Side-chain changes in a minibinder against a 3CxxC-type domain-containing protein

A loop tryptophan marked the binding site on the target, a 3CxxC-type domain-containing protein from Chelicerata. The site also took in strands bearing a tyrosine and several leucines, and a helical surface rich in glutamine.

Target sequence: MAPVSGRLCSGMEQVWQAEFQKLFSQYVPQSWYLLPVVQRPIGVNWQTFVDSAKVRFCCEECGHGWTSMKGRISFWFLLTSHGEGLVTFKLYGQQCDKCKVGRYEPAMWYPEEVVKVLVNIYNRVGQVYYGFQQPPIHKNRRPGKPRNPHNAELCQACKDGVCSERR

Starting binder, 74 residues: SEEAFAKLLEFLAANEIKVIEIGNEHGVDVINATESAIEWYKRYADGIKNPKYKRIFERIVAKLEETLAELKAQ

Structure prediction before any mutation:
Amino acid sequence: MAPVSGRLCSGMEQVWQAEFQKLFSQYVPQSWYLLPVVQRPIGVNWQTFVDSAKVRFCCEECGHGWTSMKGRISFWFLLTSHGEGLVTFKLYGQQCDKCKVGRYEPAMWYPEEVVKVLVNIYNRVGQVYYGFQQPPIHKNRRPGKPRNPHNAELCQACKDGVCSERR
Amino acid sequence: SEEAFAKLLEFLAANEIKVIEIGNEHGVDVINATESAIEWYKRYADGIKNPKYKRIFERIVAKLEETLAELKAQ
């Protein structure tokens, strides 16, 4: 499968965008936009929110598949003085433990995990910019017990310093 | 109809250009998103037979390519 440079405009991007618009259309009168990025935006006013999810990986080299409870996403968000909101995000990958080191496989996200992390960032935006006073933390954080020890050497988020265990 | 569909796509393209410009104004690296938009609109324009509507998408691509060049010169 050749990676189309517009994969984020493909079916998975449409799921992210549709759920984002469903949630963030509630923040009238501001217009909120979701943008995938490769790095944190430059500027001191950007807020950071890191979350985790259950994701699946499939090694393109050997076909080995695995499920991880440590799929990572960073959000960087900002509400401008002109009433325009930006939510940027980066999805983190993992290396296959059966193949050569060097390639981070992209995470395959389940739709329910997409909804979960988008609800979490929606609530965080509400706390920062809209005065939310009742944060429903039932979905936010419960450190899970991993079935296998987390291998930070294979985890892009840990190497980039955004693993939740490190803060 | 083809006309209504082309007008919808023109509206959606204008919004995407706006989002790219806003992100860039605020320190977001939008190069990958701009490259993806250019490729998408080029492929769609190749499929349009009516030259009036084809020119609309070609103008959108030209503007995005100018924006991309400015981004890469930073």

The binder met the target with its first helix, the following loop and the beginning of its second helix. Each effect rested on a model's assessment of the interface, so structures and outcomes alike were computed, not measured. Every trial changed the best design at that point, called the reference, and was compared with it.

1. Changing isoleucine 22 to arginine rendered the binder far less potent in the prediction. In the first helix, Ile22 had rested against target Tyr33, Glu84 and Leu86, whereas the arginine variant could not be placed reliably. A charged group was probably a poor match for the aromatic ring and leucine of this patch. The starting design remained the reference.

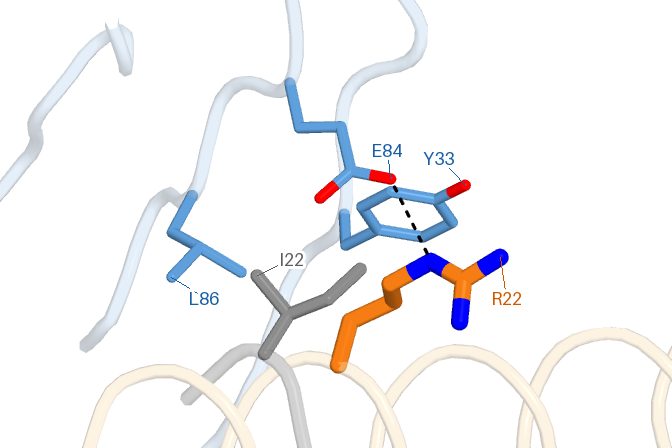
Isoleucine 22 to arginine, with the old side chain in gray, the new one in orange, and target Tyr33, Glu84 and Leu86 in blue. These views use one predicted model apiece and draw its polar contacts as dashes; only those that persist from model to model count as bonds in the text.

2. Leucine 9 to serine was evaluated, and this binder was predicted to bind more strongly than the reference. Neither residue kept a steady contact with the target from this first-helix position, so local contacts did not explain the gain. The binder shifted, however, bringing its Leu8 against target Gln17, its Phe11 against target Tyr33 and its Trp40 against target Trp16. Ser9 was carried forward.

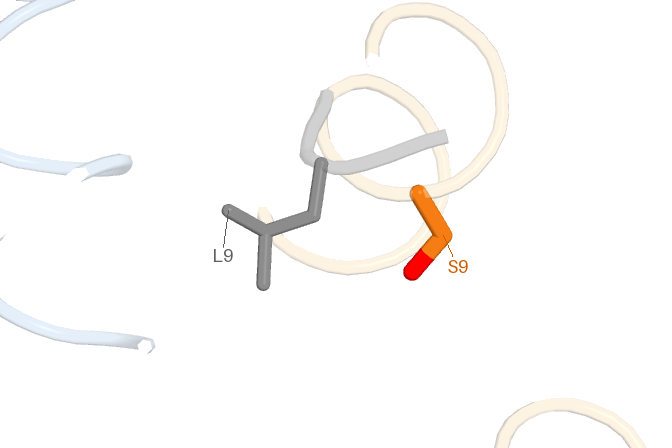
Leucine 9 to serine, with the old binder laid onto the new pose and no target residue near enough to draw.

3. The next change was arginine 43 to proline, which hurt predicted binding. Arg43, in the second helix, had lain against target Glu13, while proline found no lasting partner. Binder Tyr44 gained a contact with target Gly11, but binder Phe11 and Asn15 both left target Tyr33. Removing a positive charge beside a glutamate may have contributed, as may proline's tendency to disrupt helices. Arg43 was kept.

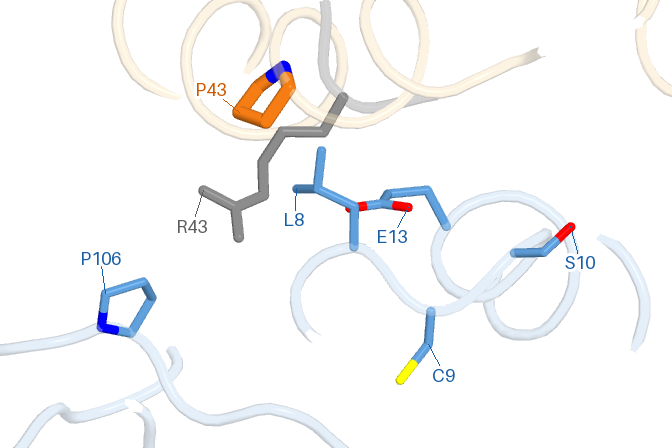
Arginine 43 to proline, shown with target Leu8, Cys9, Ser10, Glu13 and Pro106.

4. Swapped into the reference, the isoleucine 48 to arginine change severely impaired modelled binding. Ile48 sat in a binder loop and only grazed target Gln14, yet the variant had no dependable placement on the target. So slight a contact did not account for the loss, and the isoleucine may instead have supported the binder's own fold. The change was dropped.

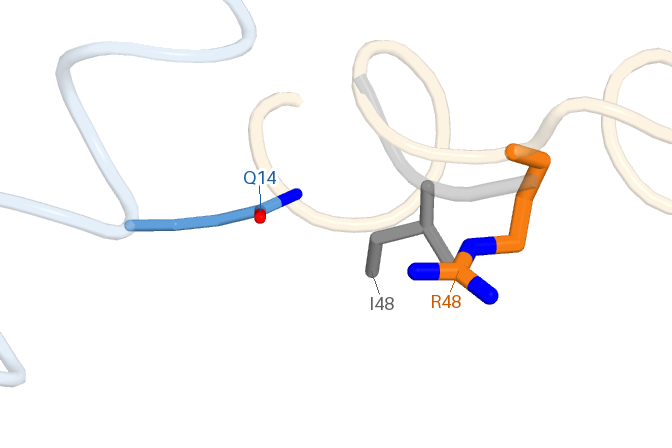
Isoleucine 48 to arginine near target Gln14, with the variant laid onto the earlier design's pose.

5. Changing valine 19 to alanine made the binder more potent, as computed. The smaller residue still touched target Tyr33 and Leu35, and may have let the first helix settle differently over these strand residues. In the shifted pose, binder Lys18 met target Tyr33 and formed a salt bridge with target Glu84, while binder Glu16 came close to the like charge of target Glu13. Binder Leu8 left target Gln17 and Ala18, and binder Phe11 left target Tyr33. Ala19 joined Ser9 in the reference.

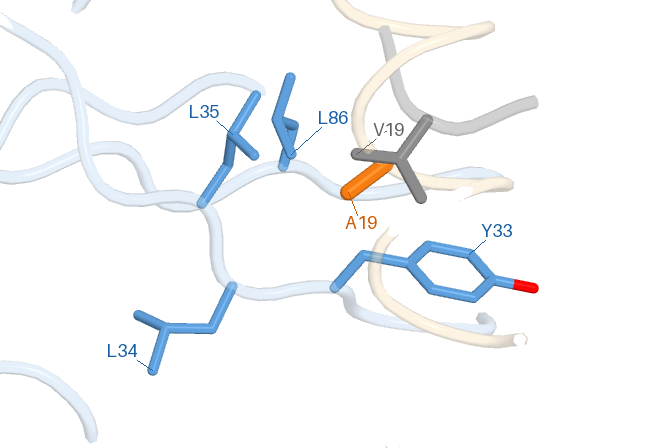
Valine 19 to alanine, shown with target Tyr33, Leu34, Leu35 and Leu86.

6. Glutamate 16 to leucine was evaluated, and its predicted binding was stronger than that of the reference. Glu16, in the first helix, had formed a salt bridge with target Arg7 and touched Leu35, but had also sat near the target's negative Glu13. Leucine only brushed target Gln17, Leu34 and Leu35. Binder Ala33 and Ser36 gained contacts with target Pro36 and Leu8, respectively, and binder Trp40 hydrogen-bonded to target Glu13. Contacts of binder Ala19 with target Tyr33 and binder Ile20 with target Leu35 were lost. Relief of charge repulsion and a better-seated second helix plausibly outweighed the lost salt bridge. Leu16 was carried forward.

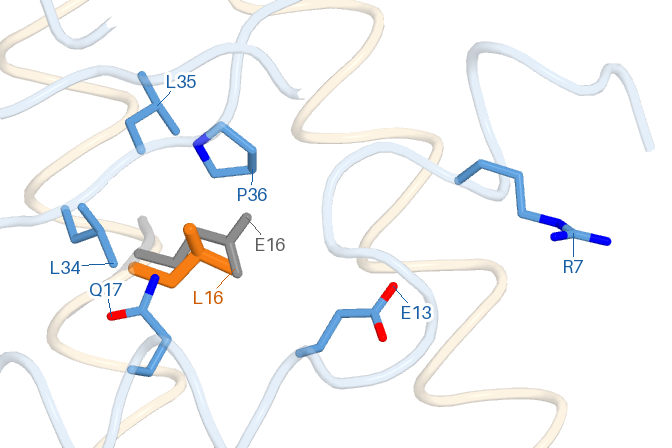
Glutamate 16 to leucine, shown with target Arg7, Glu13, Gln17, Leu34, Leu35 and Pro36.

7. As for phenylalanine 5 to isoleucine, it hurt binding in the model. The first-helix ring had leaned on target Gln14, which the shorter, branched isoleucine apparently could not reach. Binder Asp29 gained a hydrogen bond to target Gln39 and binder Trp40 met target Met12, but the second-helix contacts gained in trial 6 disappeared. Phe5 stayed.

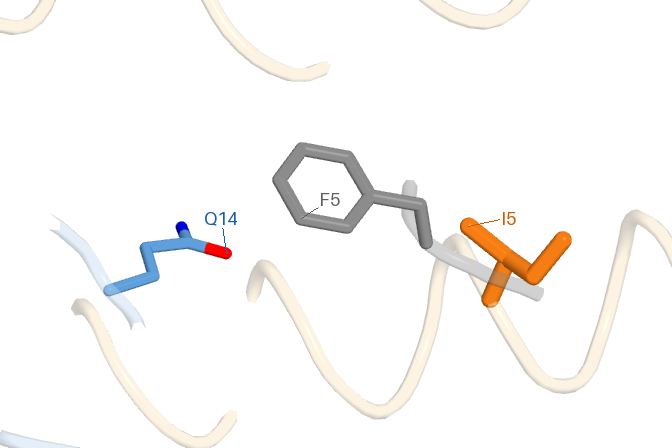
Phenylalanine 5 to isoleucine, shown with target Gln14.

8. Introduced into the reference, aspartate 29 to glutamate did not appreciably alter predicted binding. The longer loop side chain turned a glancing contact with target Gln39 into a fuller one, while binder Ala33 lost touch with target Pro36. The two effects may have offset each other, and Asp29 was retained.

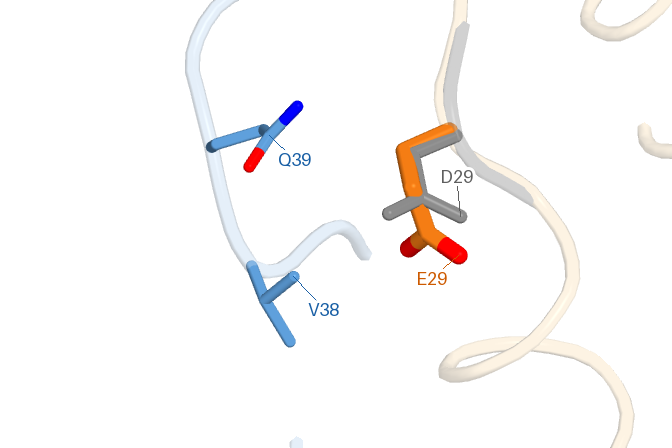
Aspartate 29 to glutamate, shown with target Val38 and Gln39.

9. Changing asparagine 32 to proline left the binder's expected potency about where it was. Both residues rested against target Val38. Position 32 lay at the beginning of the second helix, where proline is generally easier to accommodate than farther along, which may explain the tolerance. The reference kept Asn32.

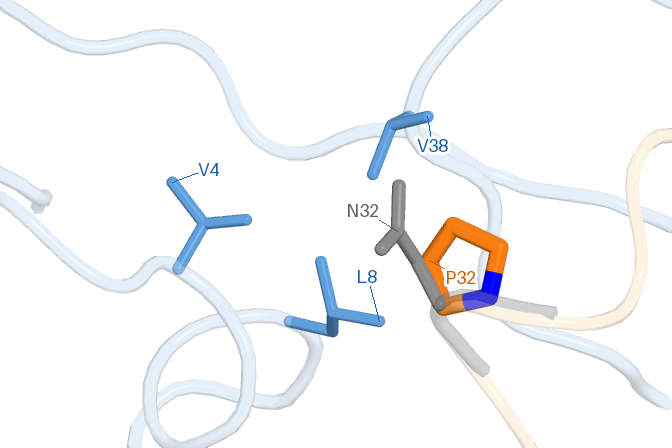
Asparagine 32 to proline, shown with target Val4, Leu8 and Val38.

10. Glycine 23 to methionine was evaluated, and this binder was predicted to bind far more weakly than the reference. Gly23, late in the first helix, had only skimmed target Leu86. Methionine contacted target Glu84, Gly85 and Leu86, but with the binder in a different pose. The original arrangement probably had no room for the side chain, and the change was discarded.

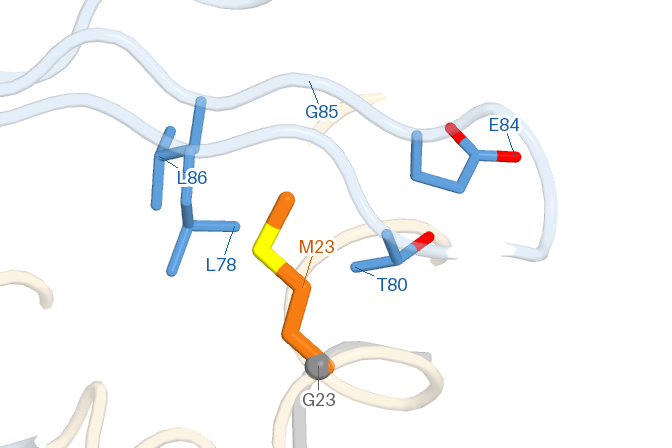
Glycine 23 to methionine, with the old binder laid onto the new pose beside target Leu78, Thr80, Glu84, Gly85 and Leu86.

11. Next came phenylalanine 11 to histidine, which made little difference to computed binding. In the first helix, a faint contact with target Gln21 became a hydrogen bond, and elsewhere binder Glu39 settled against target Ser5. The new bond may have done little more than replace bonds to water. Phe11 remained.

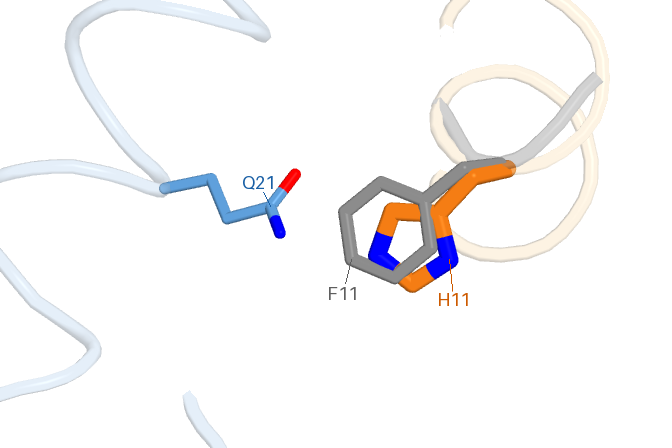
Phenylalanine 11 to histidine, shown with target Gln21.

12. Swapped into the reference, phenylalanine 5 to tyrosine left modelled binding about the same. Tyrosine hydrogen-bonded to target Gln14, where phenylalanine had simply rested against it. Binder Leu12 also reached that glutamine, binder Trp40 traded its bond to target Glu13 for contact with Met12, and binder Ala33 left target Pro36. Together with trial 7, this suggested that position 5 suited an aromatic ring. The reference was unchanged.

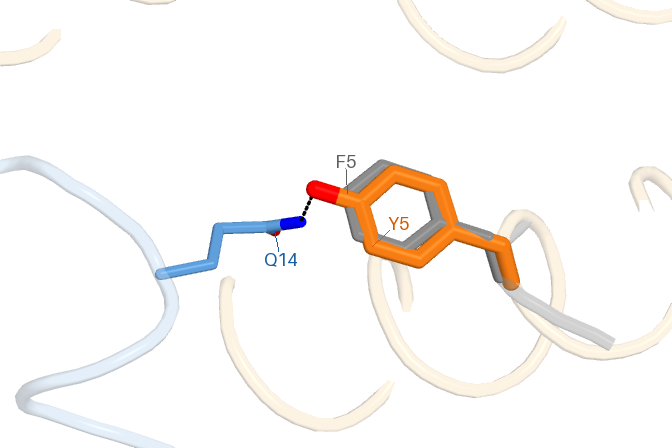
Phenylalanine 5 to tyrosine, shown with target Gln14.

13. Changing leucine 12 to threonine rendered the binder about equally potent in the prediction. From the first helix, Leu12 had covered target Gln17 and Ala18, whereas threonine touched Gln14 and Gln17 and hydrogen-bonded to the former. Binder Arg43 formed a salt bridge with target Glu13, and binder Tyr44 hydrogen-bonded to that glutamate and met target Gln14. Binder Ala33, Ser36 and Trp40 lost their respective contacts with target Pro36, Leu8 and Gln14. The exchange appeared roughly even, and Leu12 stayed.

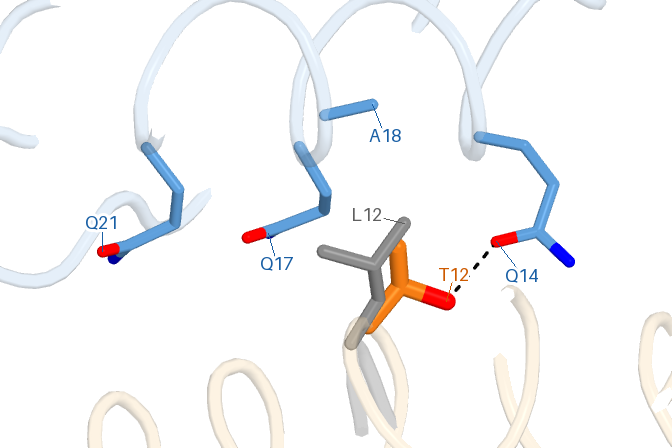
Leucine 12 to threonine, shown with target Gln14, Gln17, Ala18 and Gln21.

14. Glutamate 39 to glutamine was evaluated, and the variant was expected to bind about as strongly as the reference. Glu39, in the second helix, had hydrogen-bonded to target Ser5, while glutamine made no persistent contact. The bond from binder Tyr41 to target Gln14 also disappeared, so neither bond seemed essential. Glu39 was kept.

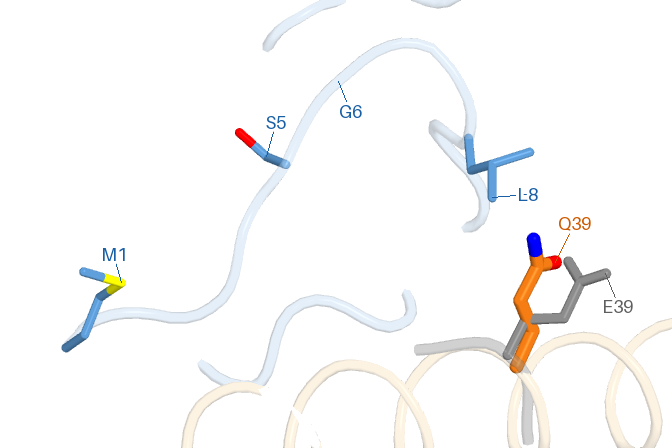
Glutamate 39 to glutamine, shown with target Met1, Ser5, Gly6 and Leu8.

15. As for glycine 23 to valine, it greatly hurt predicted binding. Glycine had sat just within reach of target Leu86, and with valine the model found no convincing bound arrangement. As with methionine, added bulk probably kept the first helix from approaching the target strand. Gly23 remained.

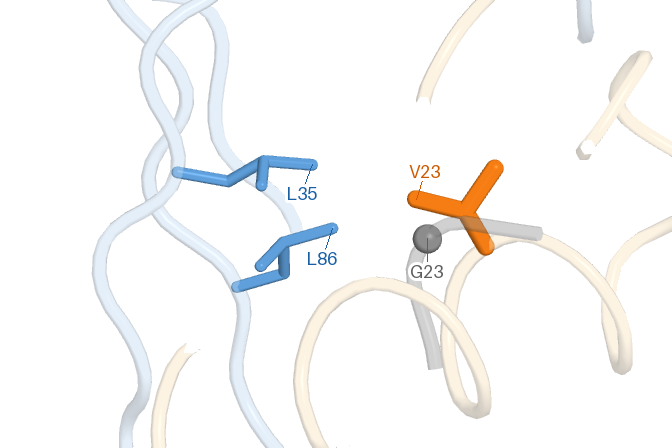
Glycine 23 to valine, shown with target Leu35 and Leu86.

16. Placed in the reference, serine 36 to aspartate did not noticeably alter computed binding. This second-helix residue moved its hydrogen bond from the backbone of target Ser5 to that of Leu8, and still lay against Leu8. Binder Leu12 replaced Phe5 against target Gln14, and binder Trp40 lost its bond to target Glu13. Either small polar residue seemed able to engage this stretch of backbone, and Ser36 was retained.

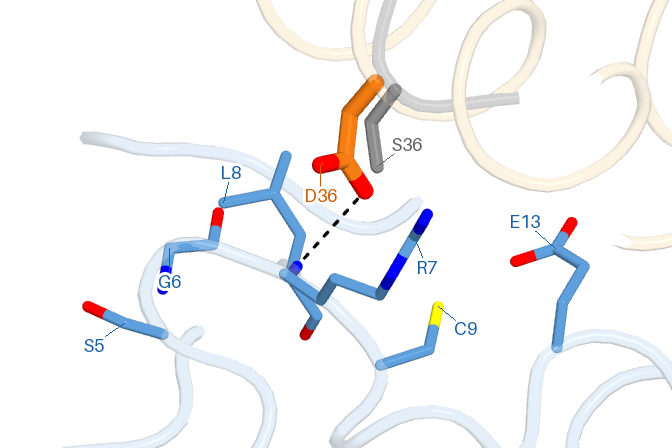
Serine 36 to aspartate, shown with target Ser5, Gly6, Arg7, Leu8, Cys9 and Glu13.

17. Changing isoleucine 22 to glutamate rendered the binder far less potent, as modelled. Glutamate held none of isoleucine's contacts with target Tyr33, Glu84 and Leu86, and the pose shifted. Binder Asn15 left target Tyr33, binder Lys18 lost its salt bridge with target Glu84, and binder His26 lost its backbone hydrogen bond with target Trp46. Since arginine had also fared badly, the loss of a hydrophobic side chain was a likelier cause than repulsion from Glu84 alone. Ile22 stayed.

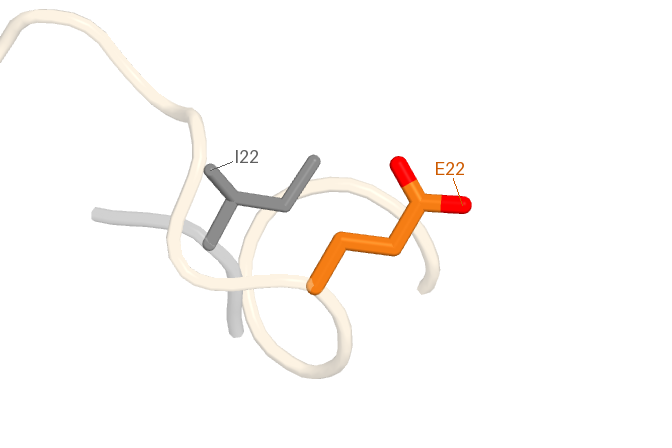
Isoleucine 22 to glutamate, with the old binder laid onto the new pose and no target residue near enough to draw.

The best design overall was the reference from trial 6, which combined leucine 9 to serine, valine 19 to alanine and glutamate 16 to leucine. It was predicted to bind far better than the start, with a confidently modelled interface.

Final binder: SEEAFAKLSEFLAANLIKAIEIGNEHGVDVINATESAIEWYKRYADGIKNPKYKRIFERIVAKLEETLAELKAQ

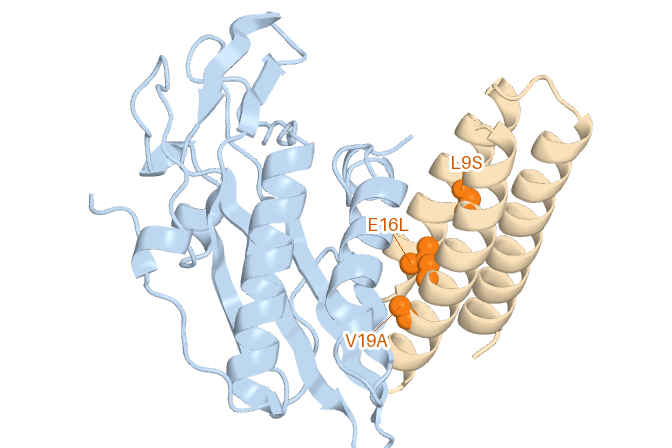
The whole final complex, with the target in pale blue, the binder in pale orange and the side chains that differ from the start as orange spheres.

Against the target's strands, the predictions favored a hydrophobic residue flanked by small ones: binder Ile22 on target Tyr33, Glu84 and Leu86, with Ala19 over target Leu35 and glycine at position 23. Binder Asn15 and Lys18 also met target Tyr33, and the lysine paired with target Glu84. The binder's loop made backbone hydrogen bonds through His26 and Gly27 to target Trp46 and Ile42, and set Val28 against target Pro41, Trp46 and Thr88, although these positions were not varied.

Toward the target's helical surface, the predictions favored an aromatic ring at binder position 5, leucine over glutamate at 16, and serine over leucine at 9, where the final model showed a hydrogen bond to target Gln14. Binder Trp40 and Tyr41 also lay against that glutamine. The changes tried at binder positions 11, 12, 29, 32, 36 and 39 were tolerated, but new hydrogen bonds there brought no clear predicted gain. The choices to avoid were a charge at 22, added bulk at 23 and arginine at 48, and, less severely, proline at 43 and isoleucine at 5.